Picture a tyrosine on the flank of a long helix, its aromatic ring exposed and nonpolar side chains on either side. A binder can lay flat, greasy surface against a ring like that, and this one sat in the middle of the site we worked on. The target was FliJ, a flagellar protein from Alteribacillus that belongs to the export machinery bacteria use to build the flagellum. The binder was a minibinder of 88 residues. Every structure and every effect I describe was computed by a prediction model, and none of it has been tested by experiment.

Here is the target sequence: MSFQYSFQKILEVKESEKAAKEQEYQRTVTQFEEKATKLYELLKQKETMEAANKSKVKTGMTIQELQTNEQLVLQTDRAIQHIQQQTSQARNAMYQKELELQSASVEWKKYDKVKEWQEQEYWQESKKREEEQMDELSQQRFVLQQL
And the binder we started from: GVEELIEAIEELAEELIEEADGEEAEEIEEAKEELISFLRKAIKTGAAESPAFKLVARLLKAWAEAGLSVKNIAKQFKTFVPPELYSQ

Structure prediction before any mutation:
């Protein structure tokens, strides 16, 4: 005796769609983490430069040192601005793919729940028929023994 | 999670305020309040239950533990939060 789910093909399609969306989501997570890590590195680099510049101002800076430090800060700010845009784009992609995965998961869950209910009904009916067969056999043996 | 980030930001801000002058201390307090306000809104609206938002919270907490300033974390927060939080 075996259980066969009437919507098995649809369940398999929904499971495959969910798995594909999960992979898409994980790719956006990886891209977001990569961009966020680069943003952190540049922000920390800028903080280190600012702290060093503050210390140097107290000990005196030449005009050439001031010009050099200004150029380094401007370069770092441009890099930060660039990576900020990339991080925002990656964040948007990540949240969008999360919504798509959530939708695919809900669709899959509907058919998985129906399968659970049909399987429970199948085993209950199978047990009921086994009890009926045992009762029928006992009645047949009783009748035959009366002869 | 998000509550742990709030605690980390509060601790970092307190440490930085002790060393800051009055103007720097006010800037740090303002950045802290802005960030905590956004995080508490995410909790109230249910956005904090999102796996993507929880990832963001973990990254920001790691930034705070690594010593990135509260001011910078607050400035960069909008590159990490879902767009719908900006429109509220």
């Amino acid at each position: 005796m075996s259980f066969q789910y009437s919507f098995q093909k649809i369940l398999e399609v929904k499971e495959s769609e969910k798995a594909a969306k999960e992979q898409e989501y994980q790719r956006t997570v990886t891209q977001f983490e990569e961009k966020a890590t680069k943003l952190y590195e540049l922000l920390k680099q800028k903080e280190t430069m600012e702290a060093a510049n503050k210390s140097k101002v107290k000990t005196g800076m030449t005009i050439q040192e001031l010009q050099t430090n200004e150029q380094l800060v401007l370069q770092t700010d441009r890099a930060i601005q660039h990576i900020q845009q990339q991080t925002s784009q990656a964040r948007n992609a990540m949240y969008q793919k999360e919504l798509e995965l959530q939708s695919a998961s809900v669709e899959w869950k509907k058919y998985d729940k129906v399968k659970e209910w049909q399987e429970q009904e199948y085993w209950q009916e199978s047990k009921k028929r086994e009890e009926e067969q045992m009762d029928e056999l006992s009645q047949q043996r009783f009748v035959l023994q009366q002869l | 999670g998000v509550e742990e980030l709030i605690e980390a930001i509060e601790e970092l801000a307190e440490e930085l305020i002790e060393e800051a002058d009055g103007e720097e201390a006010e800037e740090i307090e303002e950045a802290k309040e802005e960030l905590i306000s956004f995080l508490r809104k995410a909790i109230k609206t249910g956005a904090a239950e999102s796996p993507a938002f929880k990832l963001v919270a973990r990254l920001l907490k790691a930034w705070a533990e690594a010593g990135l300033s509260v001011k910078n974390i607050a400035k960069q927060f909008k590159t990490f939060v879902p767009p719908e939080l900006y429109s509220q």

That tyrosine is the target's Y40. In the starting model the binder's W63, A66 and L68 all rested against it, with W63 reaching on to A36, L39 and L43. Further along, the binder's V56, L59 and F80 covered the target's F32, while L55 sat against V29, E33 and M94. Acidic residues marked the edges. The target's E47 took hydrogen bonds with the binder's S69 and N72, and its E98 with S50 and the backbone of A52. So the site offered a greasy, aromatic middle with negative charges around it. Each mutant below carried one mutation and was compared with the parent, meaning the best design up to that point.

The first mutant was P82→L. With P82→L, binding was predicted to hold steady, so the parent stayed as it was. P82 sat in a loop of the binder and rested against the target's Y95. The leucine had no steady contact with the target, and a few contacts elsewhere went too, including one between the binder's W63 and the target's L43. Leucine is greasy enough for an aromatic neighbor, so the loss of contact wasn't a matter of polarity. Perhaps this edge of the site contributed little.

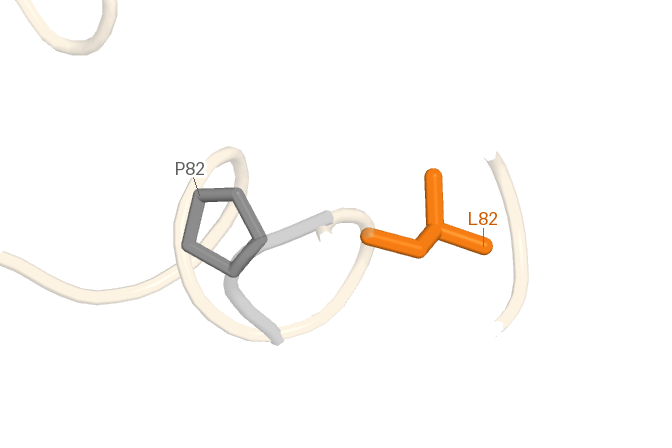
P82→L in close-up, with the old side chain in gray and the new one in orange; target residues would be blue, but none is close enough to be drawn. These views use one predicted model apiece and draw its polar contacts as dashes; the text counts only contacts that most of the models share.

Next came A52→S, in helix 3 of the binder. Tagged A52→S, the binder was now predicted to bind the target more readily, and this mutant became the new parent. The alanine had already touched the target's M94 and Y95, and its backbone hydrogen-bonded to Y25 and E98. The serine kept all of that and added side-chain hydrogen bonds to the same Y25 and E98. The binder's P51 also came up against E98. A small polar side chain facing a tyrosine and a glutamate is sensible chemistry, and the added hydrogen bonds may account for the gain.

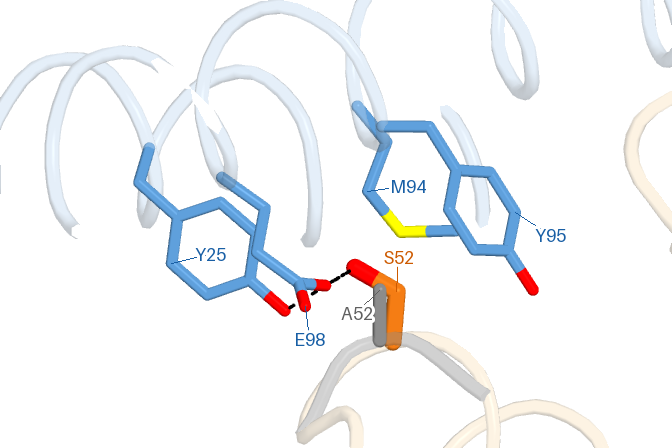
A52→S in close-up, beside Y25, M94, Y95 and E98 of the target.

On to E84→S, in helix 5. With E84→S, the association of this binder with the target seemed, in the prediction, to hold, and the parent was kept. Neither the glutamate nor the serine had a steady contact with the target. The mutation removed a negative charge, but away from the interface that probably mattered little.

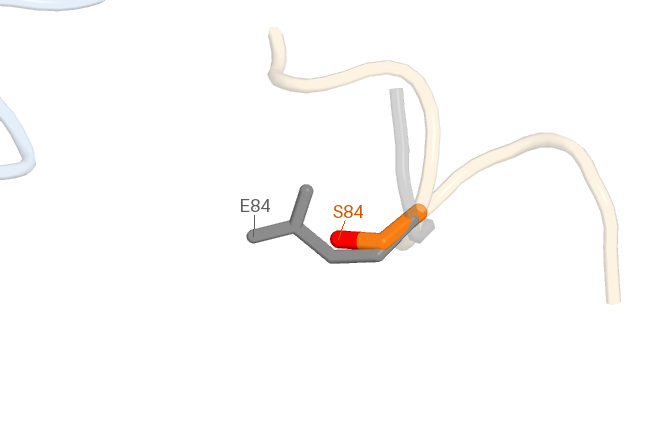
E84→S in close-up, with no target residue close enough to be drawn.

Note on S50→T: predicted binding stayed put, and so did the parent. This loop residue had hydrogen-bonded to the target's E98. Threonine also carries a hydroxyl, yet in the model it only grazed E98 and the hydrogen bond was gone. Meanwhile the binder's P51 moved against Y25, and the backbone of F80 hydrogen-bonded to Y95. Those new contacts may have offset the lost one.

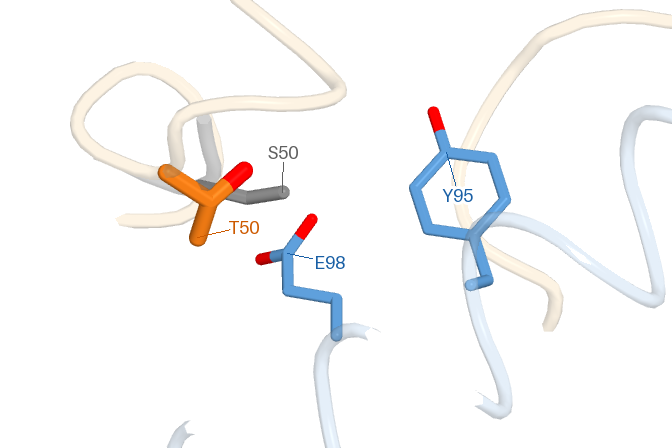
S50→T in close-up, beside Y95 and E98 of the target.

When L68→M was introduced, the complex with the target was predicted to be no different, and the parent carried on unchanged. L68 lay in a loop against Y40, L43, K44 and E47 of the target. Methionine held on to the first three and let go of E47, and the neighboring A66 lost its contact with Y40. Leucine and methionine are both greasy and similar in size, which probably explains why the swap was tolerated.

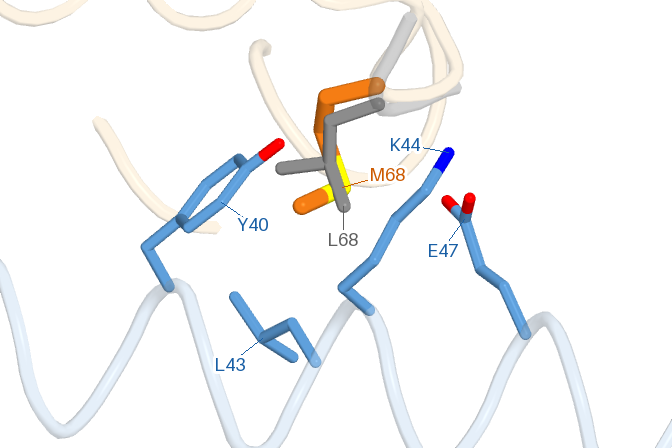
L68→M in close-up, beside Y40, L43, K44 and E47 of the target.

Now, when it came to K78→R, binding to the target was predicted to stay where it was. The parent stood. K78, in helix 4, was only marginally near the target's R91, and the arginine was no closer. Both side chains are positive, as is R91, so the mutation kept the same charge next to a like charge. Little changed, and little would be expected to.

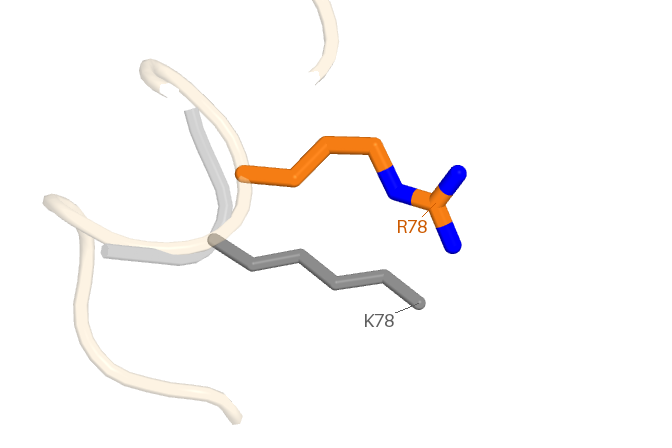
K78→R in close-up, with no target residue close enough to be drawn.

With N72→S, binding was predicted to hold steady, and the parent was retained. N72 had hydrogen-bonded to the target's E47 from helix 4, and the serine did the same. Both side chains are polar and uncharged, and either one seems able to satisfy that glutamate.

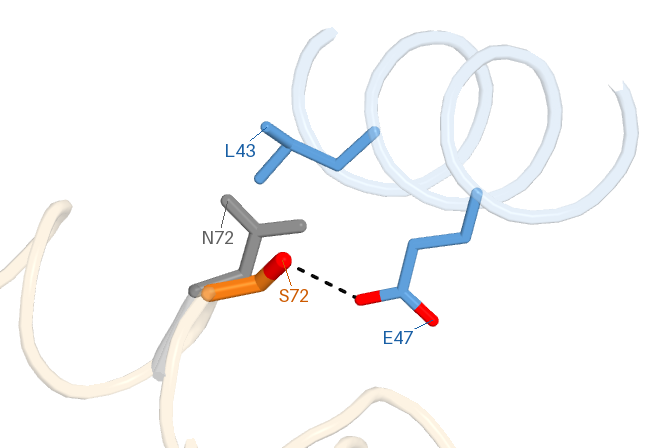
N72→S in close-up, beside L43 and E47 of the target.

Tagged P51→S, the binder was predicted to bind the target as before, so this mutation was not carried forward. The proline, at the start of helix 3, had rested against E98. The serine leaned on Y25 instead, and its backbone hydrogen-bonded to E98. One contact was traded for another of a different kind, which may be why the balance came out even.

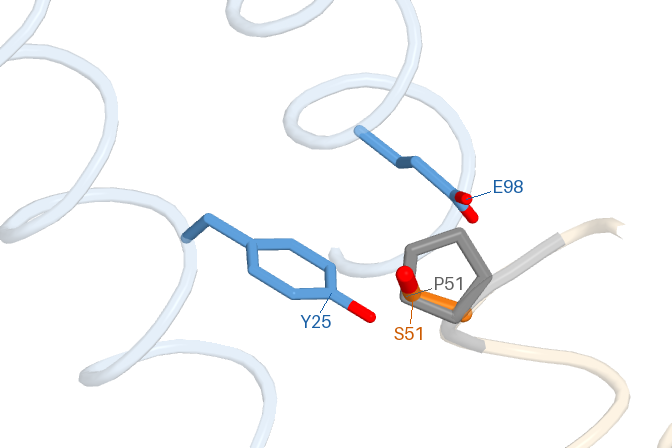
P51→S in close-up, beside Y25 and E98 of the target.

Next, A66→I. With A66→I, the association of this binder with the target seemed, in the prediction, to deteriorate, and the parent was kept. This is the helix 3 residue facing the tyrosine we began with. Both the alanine and the isoleucine touched Y40, so the contacts alone don't explain the drop. Isoleucine is much bulkier, and one possibility is that this spot had little room to spare.

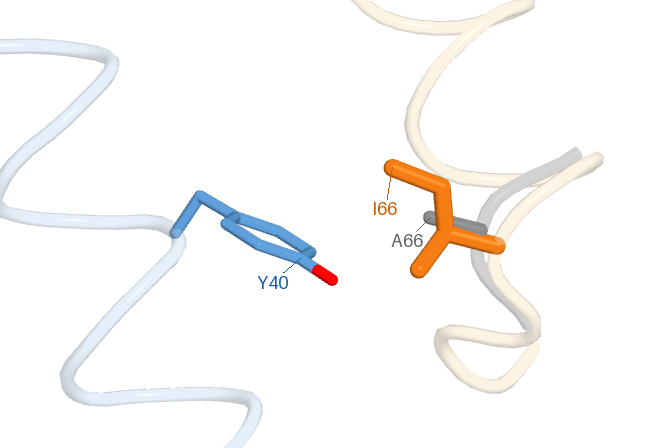
A66→I in close-up, beside Y40 of the target.

Note on S52→I, back at the serine the parent now carried: predicted binding stayed put, and the parent kept its serine. The isoleucine gave up every hydrogen bond that S52 had made to Y25 and E98, from side chain and backbone alike. It still touched M94 and Y95, and it also lay against E98. Elsewhere, the binder's S50 lost its hydrogen bond to E98 and L55 lost V29, while the backbone of F80 gained a hydrogen bond to R91. The result suggests that greasy contact with M94 and Y95 can stand in for much of the hydrogen bonding. It should also temper any claim that the serine's hydroxyl is essential.

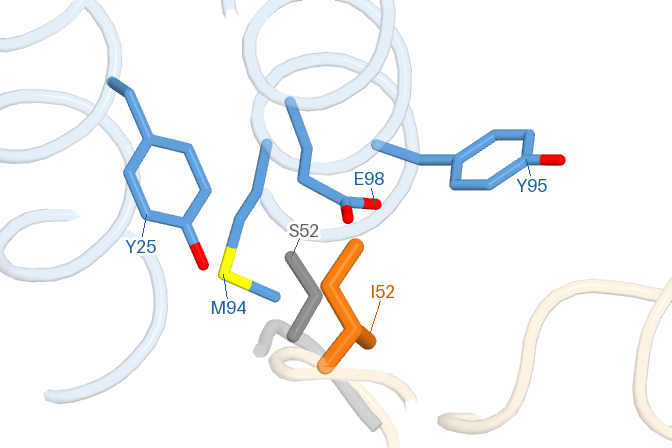
S52→I in close-up, beside Y25, M94, Y95 and E98 of the target.

When L55→M was introduced, the complex with the target was predicted to be no different, and the parent did not change. The leucine had sat in helix 3 against V29, F32, E33 and M94, and the methionine touched all four. One greasy side chain replaced another of similar size, so an even result is easy to accept.

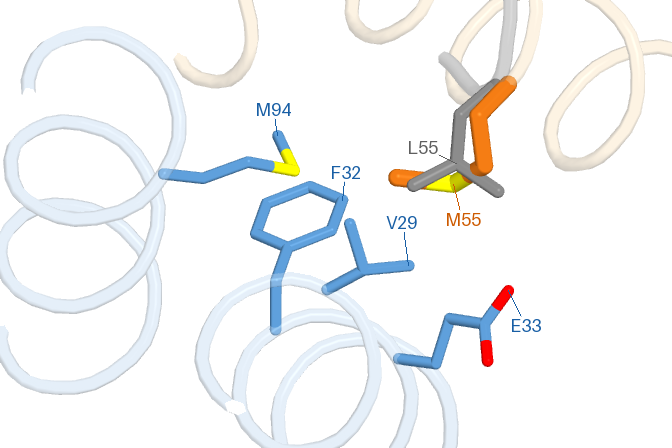
L55→M in close-up, beside V29, F32, E33 and M94 of the target.

Now, when it came to L16→E, in helix 1, binding to the target was predicted to get better, and this mutant became the new parent, carrying E16 alongside S52. Neither the leucine nor the glutamate had a steady contact with the target, and no contact changed elsewhere. A greasy residue had become a negatively charged one, but the contacts give no reason for the gain, and I would rather leave it open than invent one.

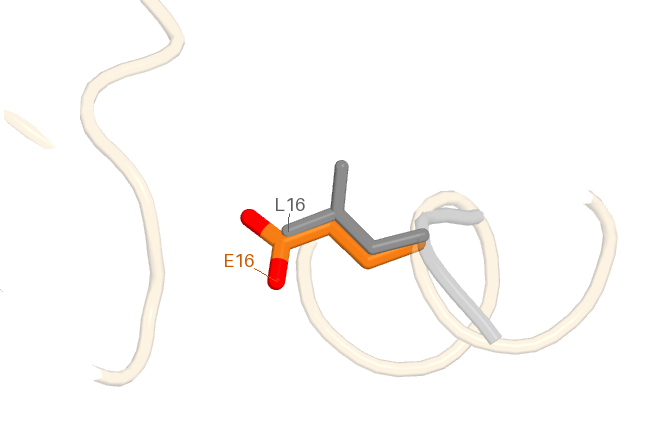
L16→E in close-up, with no target residue close enough to be drawn.

With W63→Y, binding was predicted to hold steady, and the parent kept its tryptophan. W63 had covered A36, L39 and Y40 of the target. The tyrosine stayed against Y40, lost L39, and hydrogen-bonded through its side chain to the backbone of A36. In helix 4, T79 picked up Q84 and T87, and the backbone of K78 hydrogen-bonded to R91. Tyrosine is smaller but still aromatic, and it brings a hydroxyl, which may have made up for the lost surface.

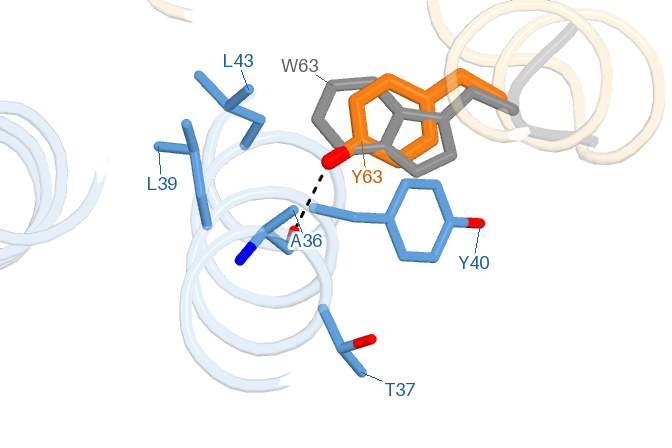
W63→Y in close-up, beside A36, T37, L39, Y40 and L43 of the target.

Tagged K75→E, the binder was predicted to bind the target as before, and the parent was unchanged. This helix 4 mutation reversed a charge, from positive to negative. Neither side chain had a steady contact with the target, which is probably why even so large a change in character made no clear difference.

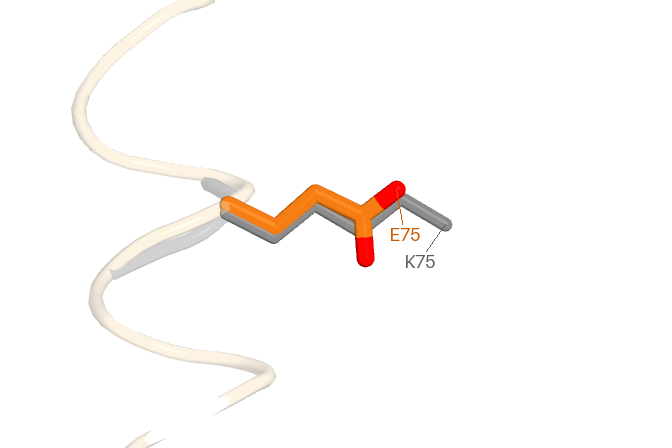
K75→E in close-up, with no target residue close enough to be drawn.

Then E84→S came round again, this time on the parent with both S52 and E16. With E84→S, the association of this binder with the target again seemed, in the prediction, to hold, and the parent stayed. As before, neither side chain had a steady contact with the target. The position looked just as indifferent in the new background.

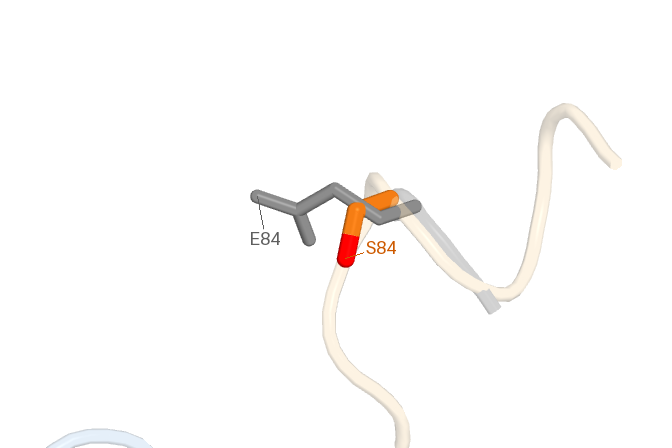
E84→S in close-up on the later parent, with no target residue close enough to be drawn.

Note on G67→Y: predicted binding stayed put, and the parent kept its glycine. G67, in a loop, had offered only its backbone, hydrogen-bonded to the target's K44. The tyrosine kept that bond. Its large side chain added no steady contact of its own, so there was probably little for it to contribute.

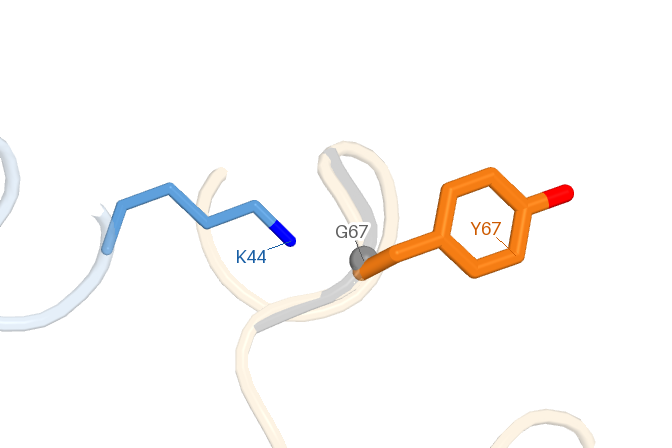
G67→Y in close-up, beside K44 of the target.

When P51→N was introduced, the complex with the target was predicted to be no different, and the parent stood. The proline's contact with E98 gave way to a backbone hydrogen bond to the same residue, much as with the serine tried there earlier. T79 also came to rest against T87. Again, one kind of contact seems to have stood in for another.

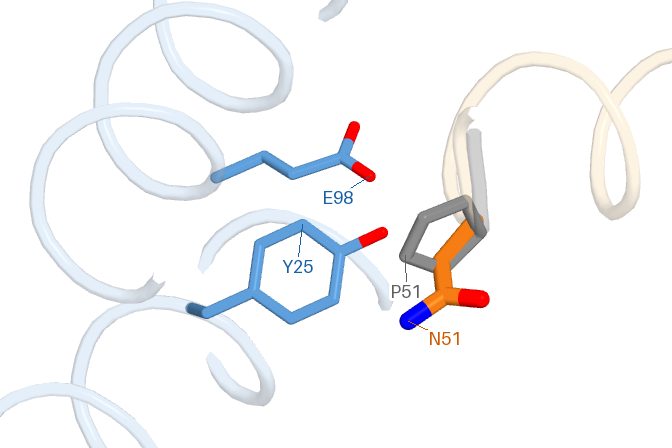
P51→N in close-up, beside Y25 and E98 of the target.

That leaves the parent with A52→S and L16→E as the best design overall, predicted to bind far better than the starting one.

Here is its sequence: GVEELIEAIEELAEEEIEEADGEEAEEIEEAKEELISFLRKAIKTGAAESPSFKLVARLLKAWAEAGLSVKNIAKQFKTFVPPELYSQ

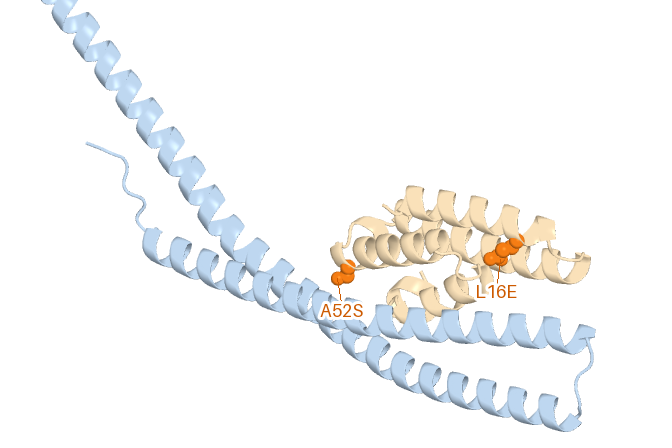
The whole final complex, with the target in pale blue, the binder in pale orange, and the side chains that differ from the start shown as orange spheres.

So what does this target want from a binder? The predictions favor a greasy face on helix 3 laid along the target's helices. Position 55 should be greasy, and leucine or methionine will do. Position 63 should be aromatic, since tryptophan and tyrosine fared alike against Y40. Position 68 again accepts leucine or methionine. V56, L59 and F80 cover F32 in the model, but they were never varied, so their importance is only presumed.

Around that greasy face, the predictions favor small polar groups near the target's acids. Asparagine or serine at 72 can reach E47. At 52, serine was predicted to be better than alanine beside Y25 and E98, though isoleucine matched the serine, so a hydrogen bond there looks useful rather than required. Position 51 took proline, serine or asparagine equally well.

The thing to avoid is bulk at 66, where alanine was favored over isoleucine beside Y40. And remember L16→E, a predicted gain far from any contact: what touches the target is not the whole story, and here the reason remains unknown.